How do you grip a site made mostly of loops rich in proline, serine and alanine? Such loops offer no large greasy side chains to bury and few charges to pair, leaving shallow ring surfaces and backbone groups. That is the problem this DUF192 domain-containing protein from Synechococcales poses for a nanobody. All structures and effects described here are computed, not measured.

Target: MNPPISNRLARWGALQACLLTLATAVGADQRAPSEPPQFLPIEAEWCLEPAAITTPPAATPCLQLEVPRTPRQYAWGMMGRPPLGALRGMWFRFEPASPVSFWMHRTLVPLDMVFLRGGRVIAIEASAPPCPRLPCPSYGPAEPADGVVELDGGEAERLGIRLGSAAALRWRGTSGRPDQGLASGSRHLSESQPAGPASTSSPPS

Starting nanobody: QVQLVESGGALVQPGGSLRLSCAASGFTGIIRAMRWYRQAPGKEREWVAGMQVFRGTTSYEDSVKGRFTISRDDARNTVYLQMNSLKPEDTAVYYCNVTIEKEYWGQGTQVTVSS

The two are predicted to dock like this:
């Protein structure tokens, strides 16, 4: 790890020890002030399979889902958030399906991670604990996923979401967020997880 | 700088076996996930096998399940793909992919299955 900046500062010799060289290499090592947590519009829902006949039809629960669209929104996810509350979640989309690695760095509360593919739940990480300091473990199935839904820890079990459950997620109209369809940011989100668009063309033989 | 070097690709007859290796170097973190992809001529690169280190789970694309095995040697920072019962449709360039702090790709190794 020999950034040109640190070499340059070393060359200038009697560098005032008060000038911390690492401060100029800000991006990697610097402890930055926390950004505020993100709160995204609810743009999708996942209406769960009705319980057996014991539950009245009007009690069929639908999860209300925030949907990240930009690379920054994907990276932030649930960092710094208080508990979402019942029937609330965040839906990360991956098109095409990709092997995903999710973690709990700077996340304040336990989360359930529900991994999806082809309209089905393919894996669940239940109540993943907060990870305040690196290194943090990564979660996810070894196979590609086309979606991940994060819920408060324990919600997947409470709602009967389990391996193989149908995951009929759908877009809904968003109140209070005009022009979301016009943002077109949703197209570039499908490329935010892998090494970018070049992953299919780099490195060719 | 992180480098991934695949090796072990060869020409083999149907029913044969190969072991691919991917040696990782030039990093200080830990490998969190390991994967193999392949790309046949004129086709999109497709995922073949993966391993998530934290839970120690593995998974395989359906057409290779039971024939291919992903494994690792932590002492050598090396990822393997044991390929048995090879078929002509397994012909492709095979790519190693690992997650450390981000994803890294190797340059690929050619596997040709032909009589």
């Amino acid at each position: 790890m020999n950034p040109p900046i640190s070499n340059r500062l070393a060359r200038w010799g009697a560098l005032q020890a008060c000038l911390l060289t690492l401060a100029t290499a800000v991006g990697a090592d610097q402890r930055a002030p926390s950004e505020p947590p993100q709160f995204l519009p609810i743009e999708a829902e996942w209406c769960l399979e009705p319980a057996a006949i014991t539950t009245p039809p009007a009690a069929t629960p639908c999860l209300q889902l925030e949907v990240p669209r930009t690379p920054r929104q994907y990276a932030w996810g649930m960092m710094g958030r208080p508990p979402l509350g019942a029937l609330r979640g965040m839906w990360f989309r991956f098109e095409p399906a990709s092997p995903v690695s999710f973690w709990m760095h700077r996340t304040l509360v336990p989360l359930d991670m529900v991994f999806l593919r082809g309209g089905r739940v393919i894996a669940i990480e239940a109540s993943a604990p907060p990870c305040p300091r690196l290194p943090c473990p990564s979660y996810g199935p070894a196979e590609p996923a086309d979606g991940v839904v994060e819920l408060d820890g324990g919600e997947a079990e409470r709602l009967g979401i389990r391996l193989g459950s149908a995951a009929a997620l759908r877009w809904r109209g968003t109140s209070g967020r005009p022009d979301q369809g016009l943002a077109s940011g949703s197209r570039h989100l499908s490329e935010s997880q892998p090494a970018g668009p070049a992953s299919t063309s780099s490195p060719p033989s | 700088q992180v480098q991934l070097v695949e090796s072990g690709g060869a020409l083999v007859q149907p029913g044969g076996s190969l072991r691919l290796s991917c040696a990782a170097s030039g990093f200080t973190g830990i490998i969190r996930a390991m994967r193999w992809y392949r790309q046949a001529p004129g086709k999109e690169r497709e995922w073949v096998a993966g391993m998530q280190v934290f839970r120690g789970t593995t998974s395989y694309e359906d057409s290779v399940k039971g024939r291919f095995t992903i494994s690792r040697d932590d002492a050598r920072n090396t990822v393997y793909l044991q390929m048995n019962s090879l078929k002509p449709e397994d012909t492709a360039v095979y790519y190693c992919n690992v997650t450390i702090e981000k994803e890294y790709w190797g340059q690929g190794t050619q596997v040709t299955v032909s009589s």

Numbering is sequential along each chain, with no antibody scheme. Mutations are always in the binder, and each trial is compared with the parent, the best design so far.

## Trial 1: R35F/R55H/T99L

R35 in CDR1 packs against target P99, R55 in CDR2 forms a salt bridge with target E125, and T99 in CDR3 grazes target S101. The predicted outcome is a large loss of affinity. No reliable pose emerges. Histidine is shorter than arginine and mostly uncharged, so losing the salt bridge is a plausible cause, though the mutations cannot be separated.

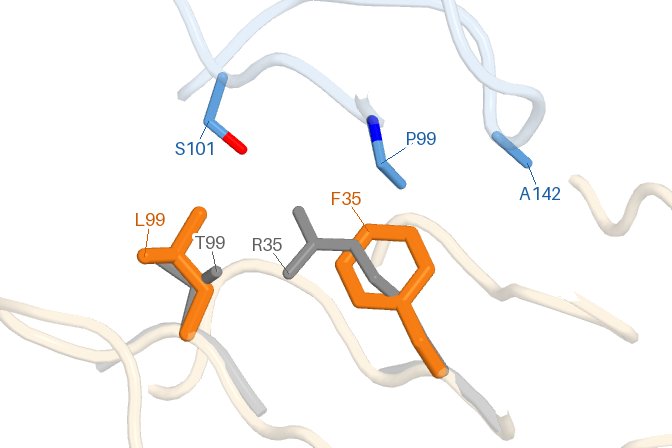
R35F and T99L near target P99, S101 and A142, with old side chains gray, new ones orange and target residues blue. Throughout, dashed lines are the polar contacts of just the one model drawn; some don't hold up in repeat predictions, and the text doesn't count them.

## Trial 2: R35Y/E103N

R35 rests on target P99, while E103 in CDR3 only brushes target P99, Q193 and P194. Judged against the parent, this variant's predicted hold is much firmer, and it becomes the parent.

The pose shifts: Y35 packs on target P99 and A142, and N103 also packs on that proline. Binder R32 stops packing on target W103, as does binder S59 on target E143. Both mutations remove a charge beside a nonpolar ring, which may make it easier to bury.

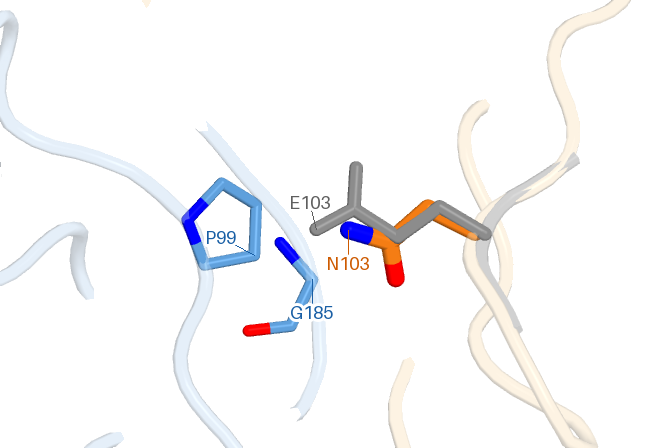
E103N with target P99 and G185.

## Trial 3: R32A/Y35T

In CDR1, R32 packs against and hydrogen-bonds to target S138, and Y35 covers target P99 and A142. The predicted binding verdict on R32A/Y35T is favorable, and both mutations carry forward.

The pose shifts again, with A32 just reaching target S101 and S138, and T35 lightly touching target P99 and A142. These sparser contacts do not explain the gain, though smaller side chains might let the binder settle better.

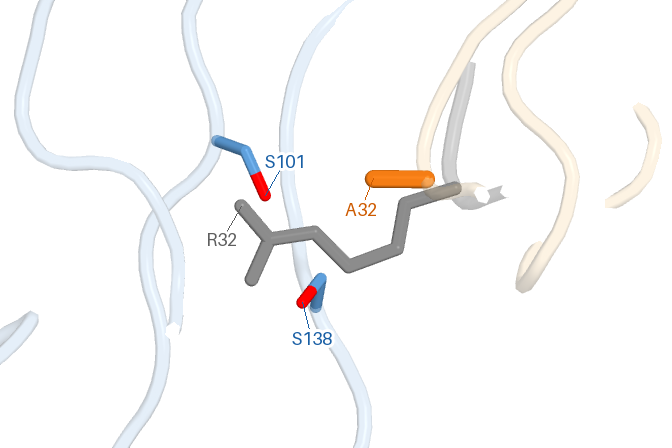
R32A with target S101 and S138.

## Trial 4: T58S/E101S

T58 in CDR2 skims target A142, and E101 in CDR3 skims target S201. When T58S/E101S is introduced, the modelled complex is much weaker. It has no dependable pose, which such faint contacts hardly explain. The negative charge at 101 may matter more than its contacts suggest.

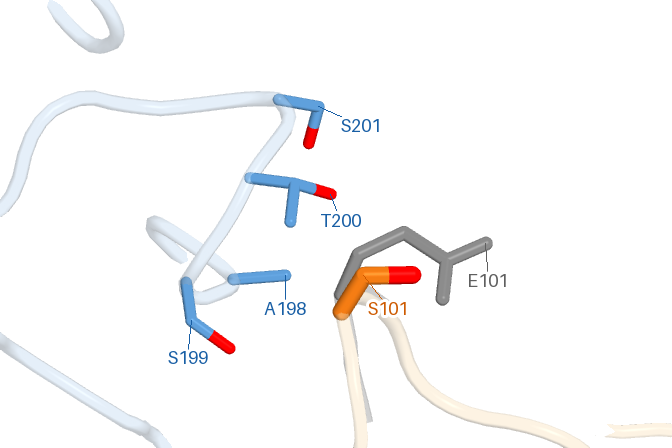
E101S with target A198, S199, T200 and S201.

## Trial 5: Q52V/T58I

Q52 in CDR2 hydrogen-bonds to the backbone of target S138 and lies along target G140, P141 and A142, which T58 also grazes. In this variant, the binder's predicted hold is far weaker, and its placement is uncertain. Valine has neither glutamine's reach nor its amide, so the lost hydrogen bond is a likely contributor.

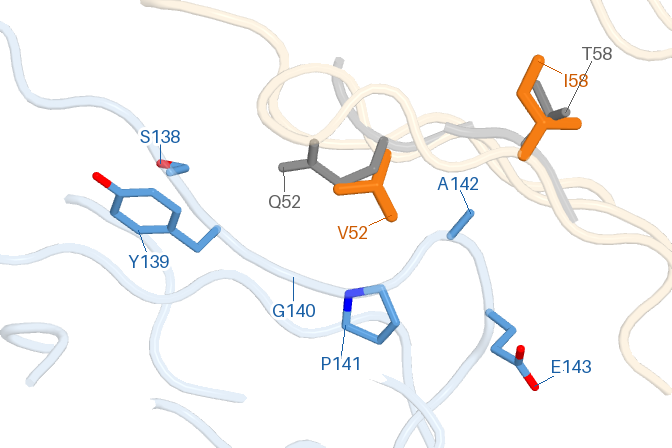
Q52V and T58I beside the target stretch from S138 to E143.

## Trial 6: A32R/Q52I/F54S

A32 lightly touches target S101 and S138, Q52 bonds to the target backbone, and F54 in CDR2 packs on target P137 and Y139. The prediction is a steep drop in affinity, with no credible pose. Isoleucine cannot supply the hydrogen bond, and serine cannot replace an aromatic face against two rings. Either could be responsible, and the restored arginine may contribute.

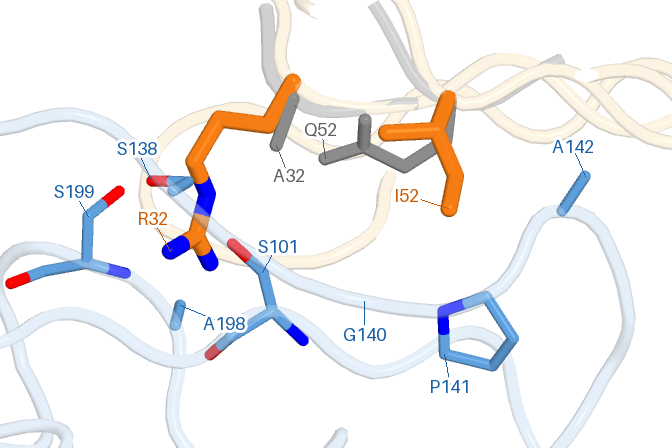
Q52I and A32R with target S101, S138, G140, P141 and A142.

## Trial 7: I30R/N103E

I30 in CDR1 brushes target P135, while N103 packs on target P99 and hydrogen-bonds to its backbone. Against the parent, the predicted grip is far looser, and no convincing pose remains. Asparagine can donate a hydrogen bond to proline's carbonyl and charged glutamate cannot, which offers one explanation, although I30R is not excluded.

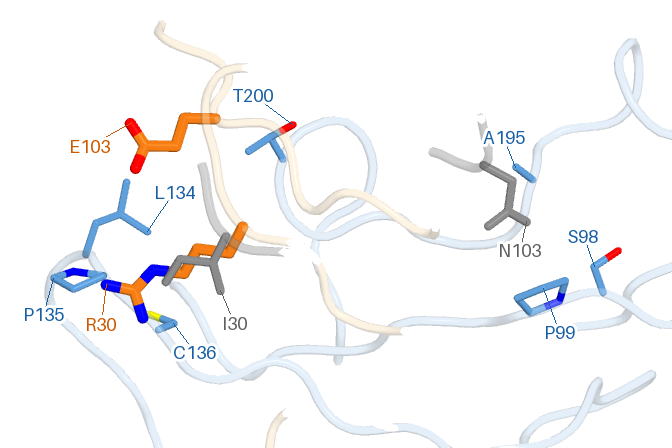
N103E and I30R with target S98, P99, L134, P135 and C136.

## Trial 8: T58L/I100M/K102F

T58 grazes target A142, while I100 and K102 in CDR3 make no steady target contact. Here the computed binding verdict is strongly unfavorable, with no trustworthy pose. Lost contacts offer little explanation, but a change in CDR3's shape might.

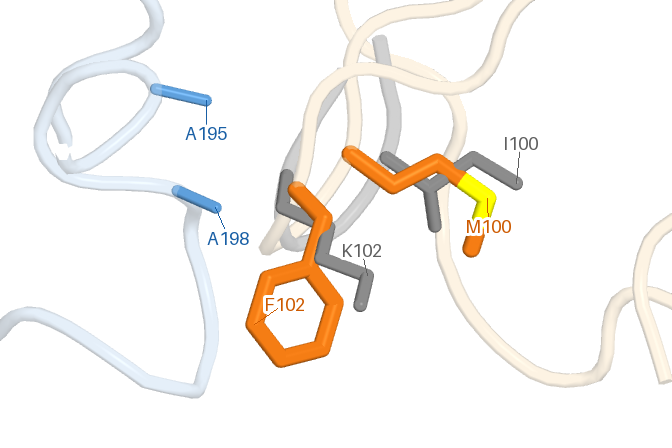
K102F and I100M with target A195 and A198.

## Trial 9: A32K/G50L/E101H

A32 sits at the edge of target S101 and S138, G50 in CDR2 just meets target A142, and E101 skims target S201. With these mutations, the complex is predicted to be much weaker, and the pose is unresolved. Bulk at two small positions could crowd the interface, and the acid at 101 is lost too.

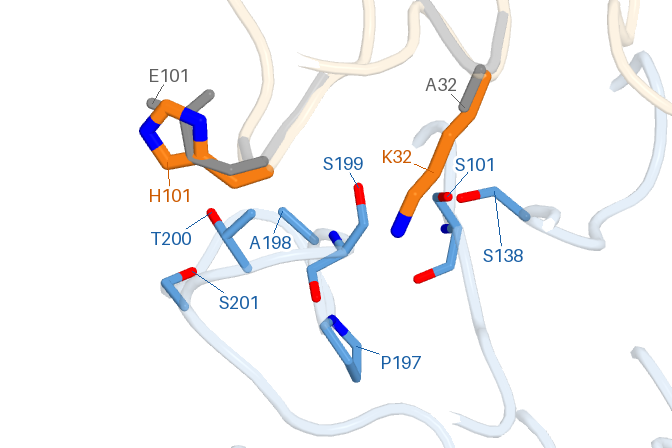
E101H and A32K with target S101, S138 and P197 through S201.

## Trial 10: A33V/T58I/E101D

A33 in CDR1 has no steady target contact, and T58 and E101 only brush target A142 and S201, respectively. In this variant, the binder's predicted hold is stronger, making it the new parent.

In a shifted pose, V33 lightly touches target P99, V100, P141 and A142, I58 still grazes target A142, and D101 packs on target I5. Valine may fill a small nonpolar gap while aspartate keeps the charge on a shorter arm, but neither is tested alone. The presence of T58I here also points to Q52V as the likelier problem in trial 5.

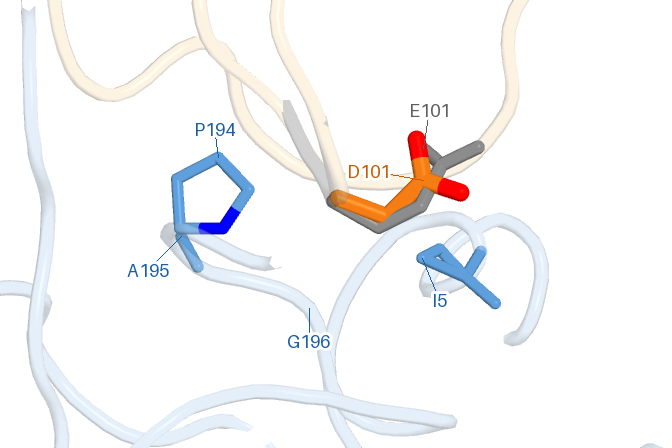
E101D with target I5, P194, A195 and G196.

## Trial 11: M51L/T57F

M51 and T57, both in CDR2, make glancing contact with target A142. The predicted result is a large affinity loss, without a reliable pose. The contacts give no clear reason, although a phenyl ring or a branched leucine could disturb the loop carrying binder Q52, F54 and R55.

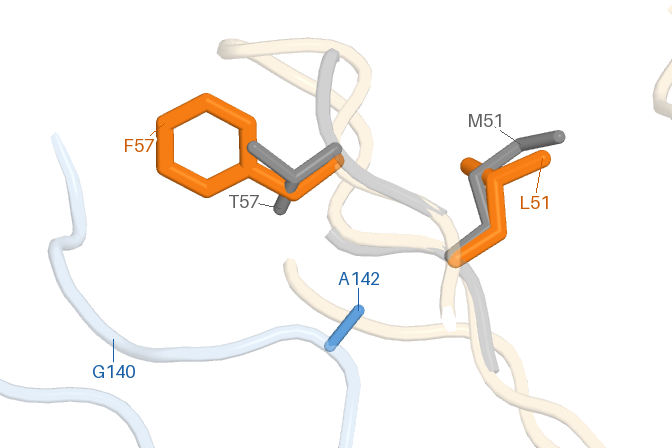
T57F and M51L with target G140 and A142.

## Trial 12: G50L/N97D

G50 just meets target A142, and N97, at the base of CDR3, brushes target P99. Compared with the parent, the modelled hold is much looser, and the binder finds no dependable position. Leucine may not fit where glycine does, and aspartate would bring a charge close to the target proline.

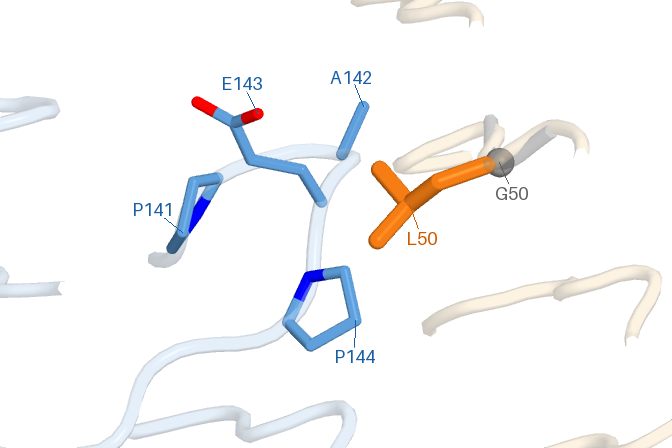
G50L with target P141, A142, E143 and P144.

## Trial 13: Q52I/K102R

Q52 bonds to the backbone of target S138 and packs along target G140 to A142, while K102 has no steady contact. The verdict on predicted binding is heavily unfavorable, with no credible pose. K102R is conservative, so suspicion falls on losing the glutamine amide, consistent with trials 5 and 6.

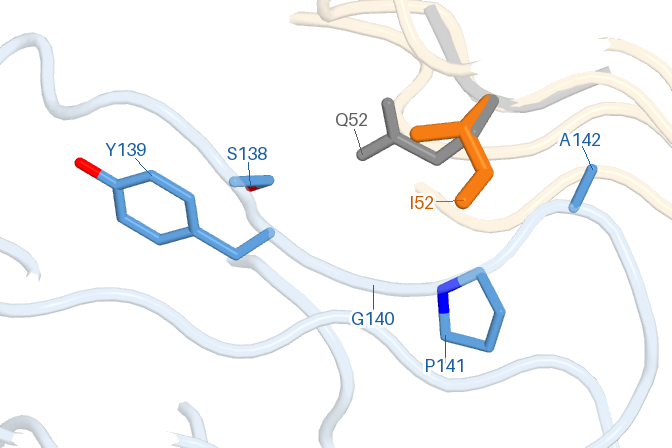
Q52I beside the target stretch from S138 to A142.

## Trial 14: I58Q/I100V/D101R

I58 grazes target A142, I100 has no steady contact, and D101 packs on target I5. Once these mutations are introduced, the computed complex is far weaker and its pose uncertain. Serine, histidine and now arginine at 101 all accompany losses, suggesting a preference for an acid, though no salt bridge accounts for it.

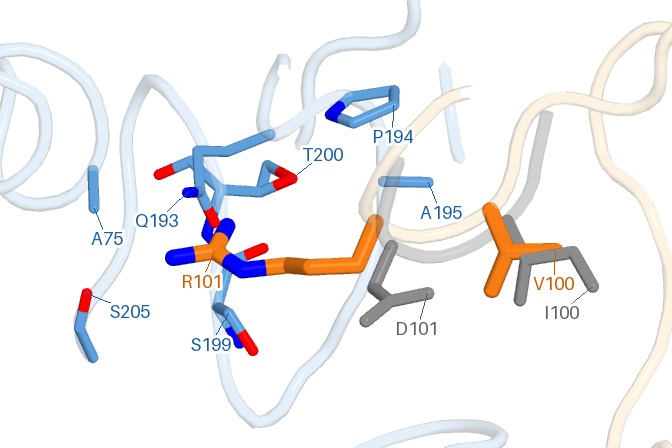
D101R and I100V with target A75, Q193, P194, A195 and S199.

## Trial 15: G50F/S59L

G50 lightly touches target A142, and S59 in CDR2 packs against it. In the G50F/S59L variant, the binder's expected hold is much weaker. The pose is different, with F50 on target P71 and L59 making no steady contact. The larger side chains probably leave too little room around target A142.

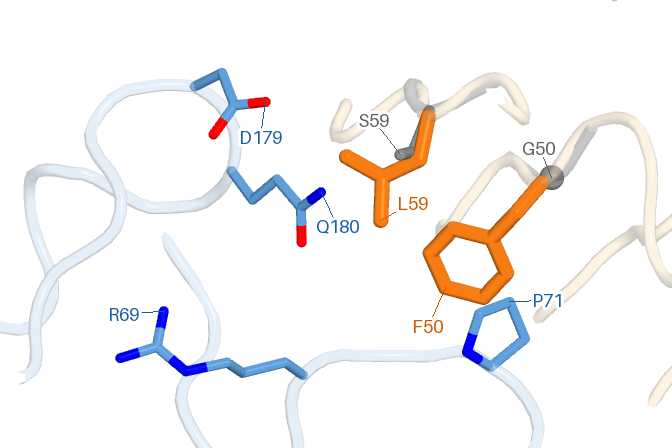
S59L and G50F with target R69, P71, D179 and Q180.

## What this target wants

The best design comes from trial 10 and carries R32A/A33V/R35T/T58I/E101D/E103N. It has a confidently modelled interface and is predicted to bind far better than the start.

Final nanobody: QVQLVESGGALVQPGGSLRLSCAASGFTGIIAVMTWYRQAPGKEREWVAGMQVFRGTISYEDSVKGRFTISRDDARNTVYLQMNSLKPEDTAVYYCNVTIDKNYWGQGTQVTVSS

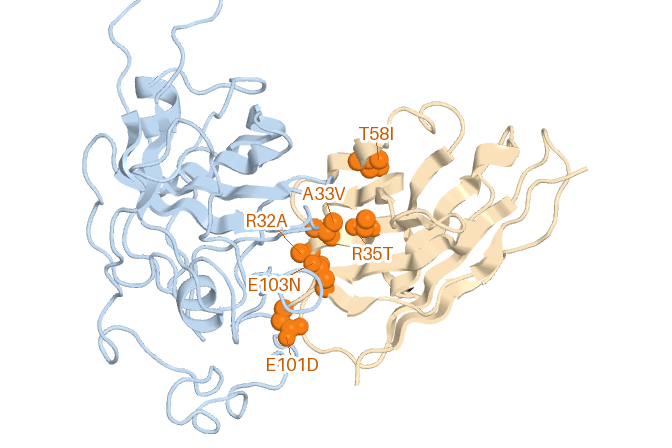
The final complex, with the target pale blue, the binder pale orange and side chains that differ from the start as orange spheres.

The predictions favor uncharged side chains around target P99, supplied by binder T35, framework Y37 and N103, whose amide also bonds to that proline's backbone. Along the target's P137 to P144 loop, they favor an amide at binder 52 to reach the backbone, aromatic faces at 54 and framework W47, and small residues at 50 and 59 beside target A142. Binder R55 keeps its salt bridge to target E125, and an acid seems preferred at binder 101, where aspartate packs on target I5.

They disfavor aliphatic replacements for binder Q52, bulk at 50, long basic side chains at 32 and an acid at 103. Every trial combines mutations, so these single-position preferences remain inferences.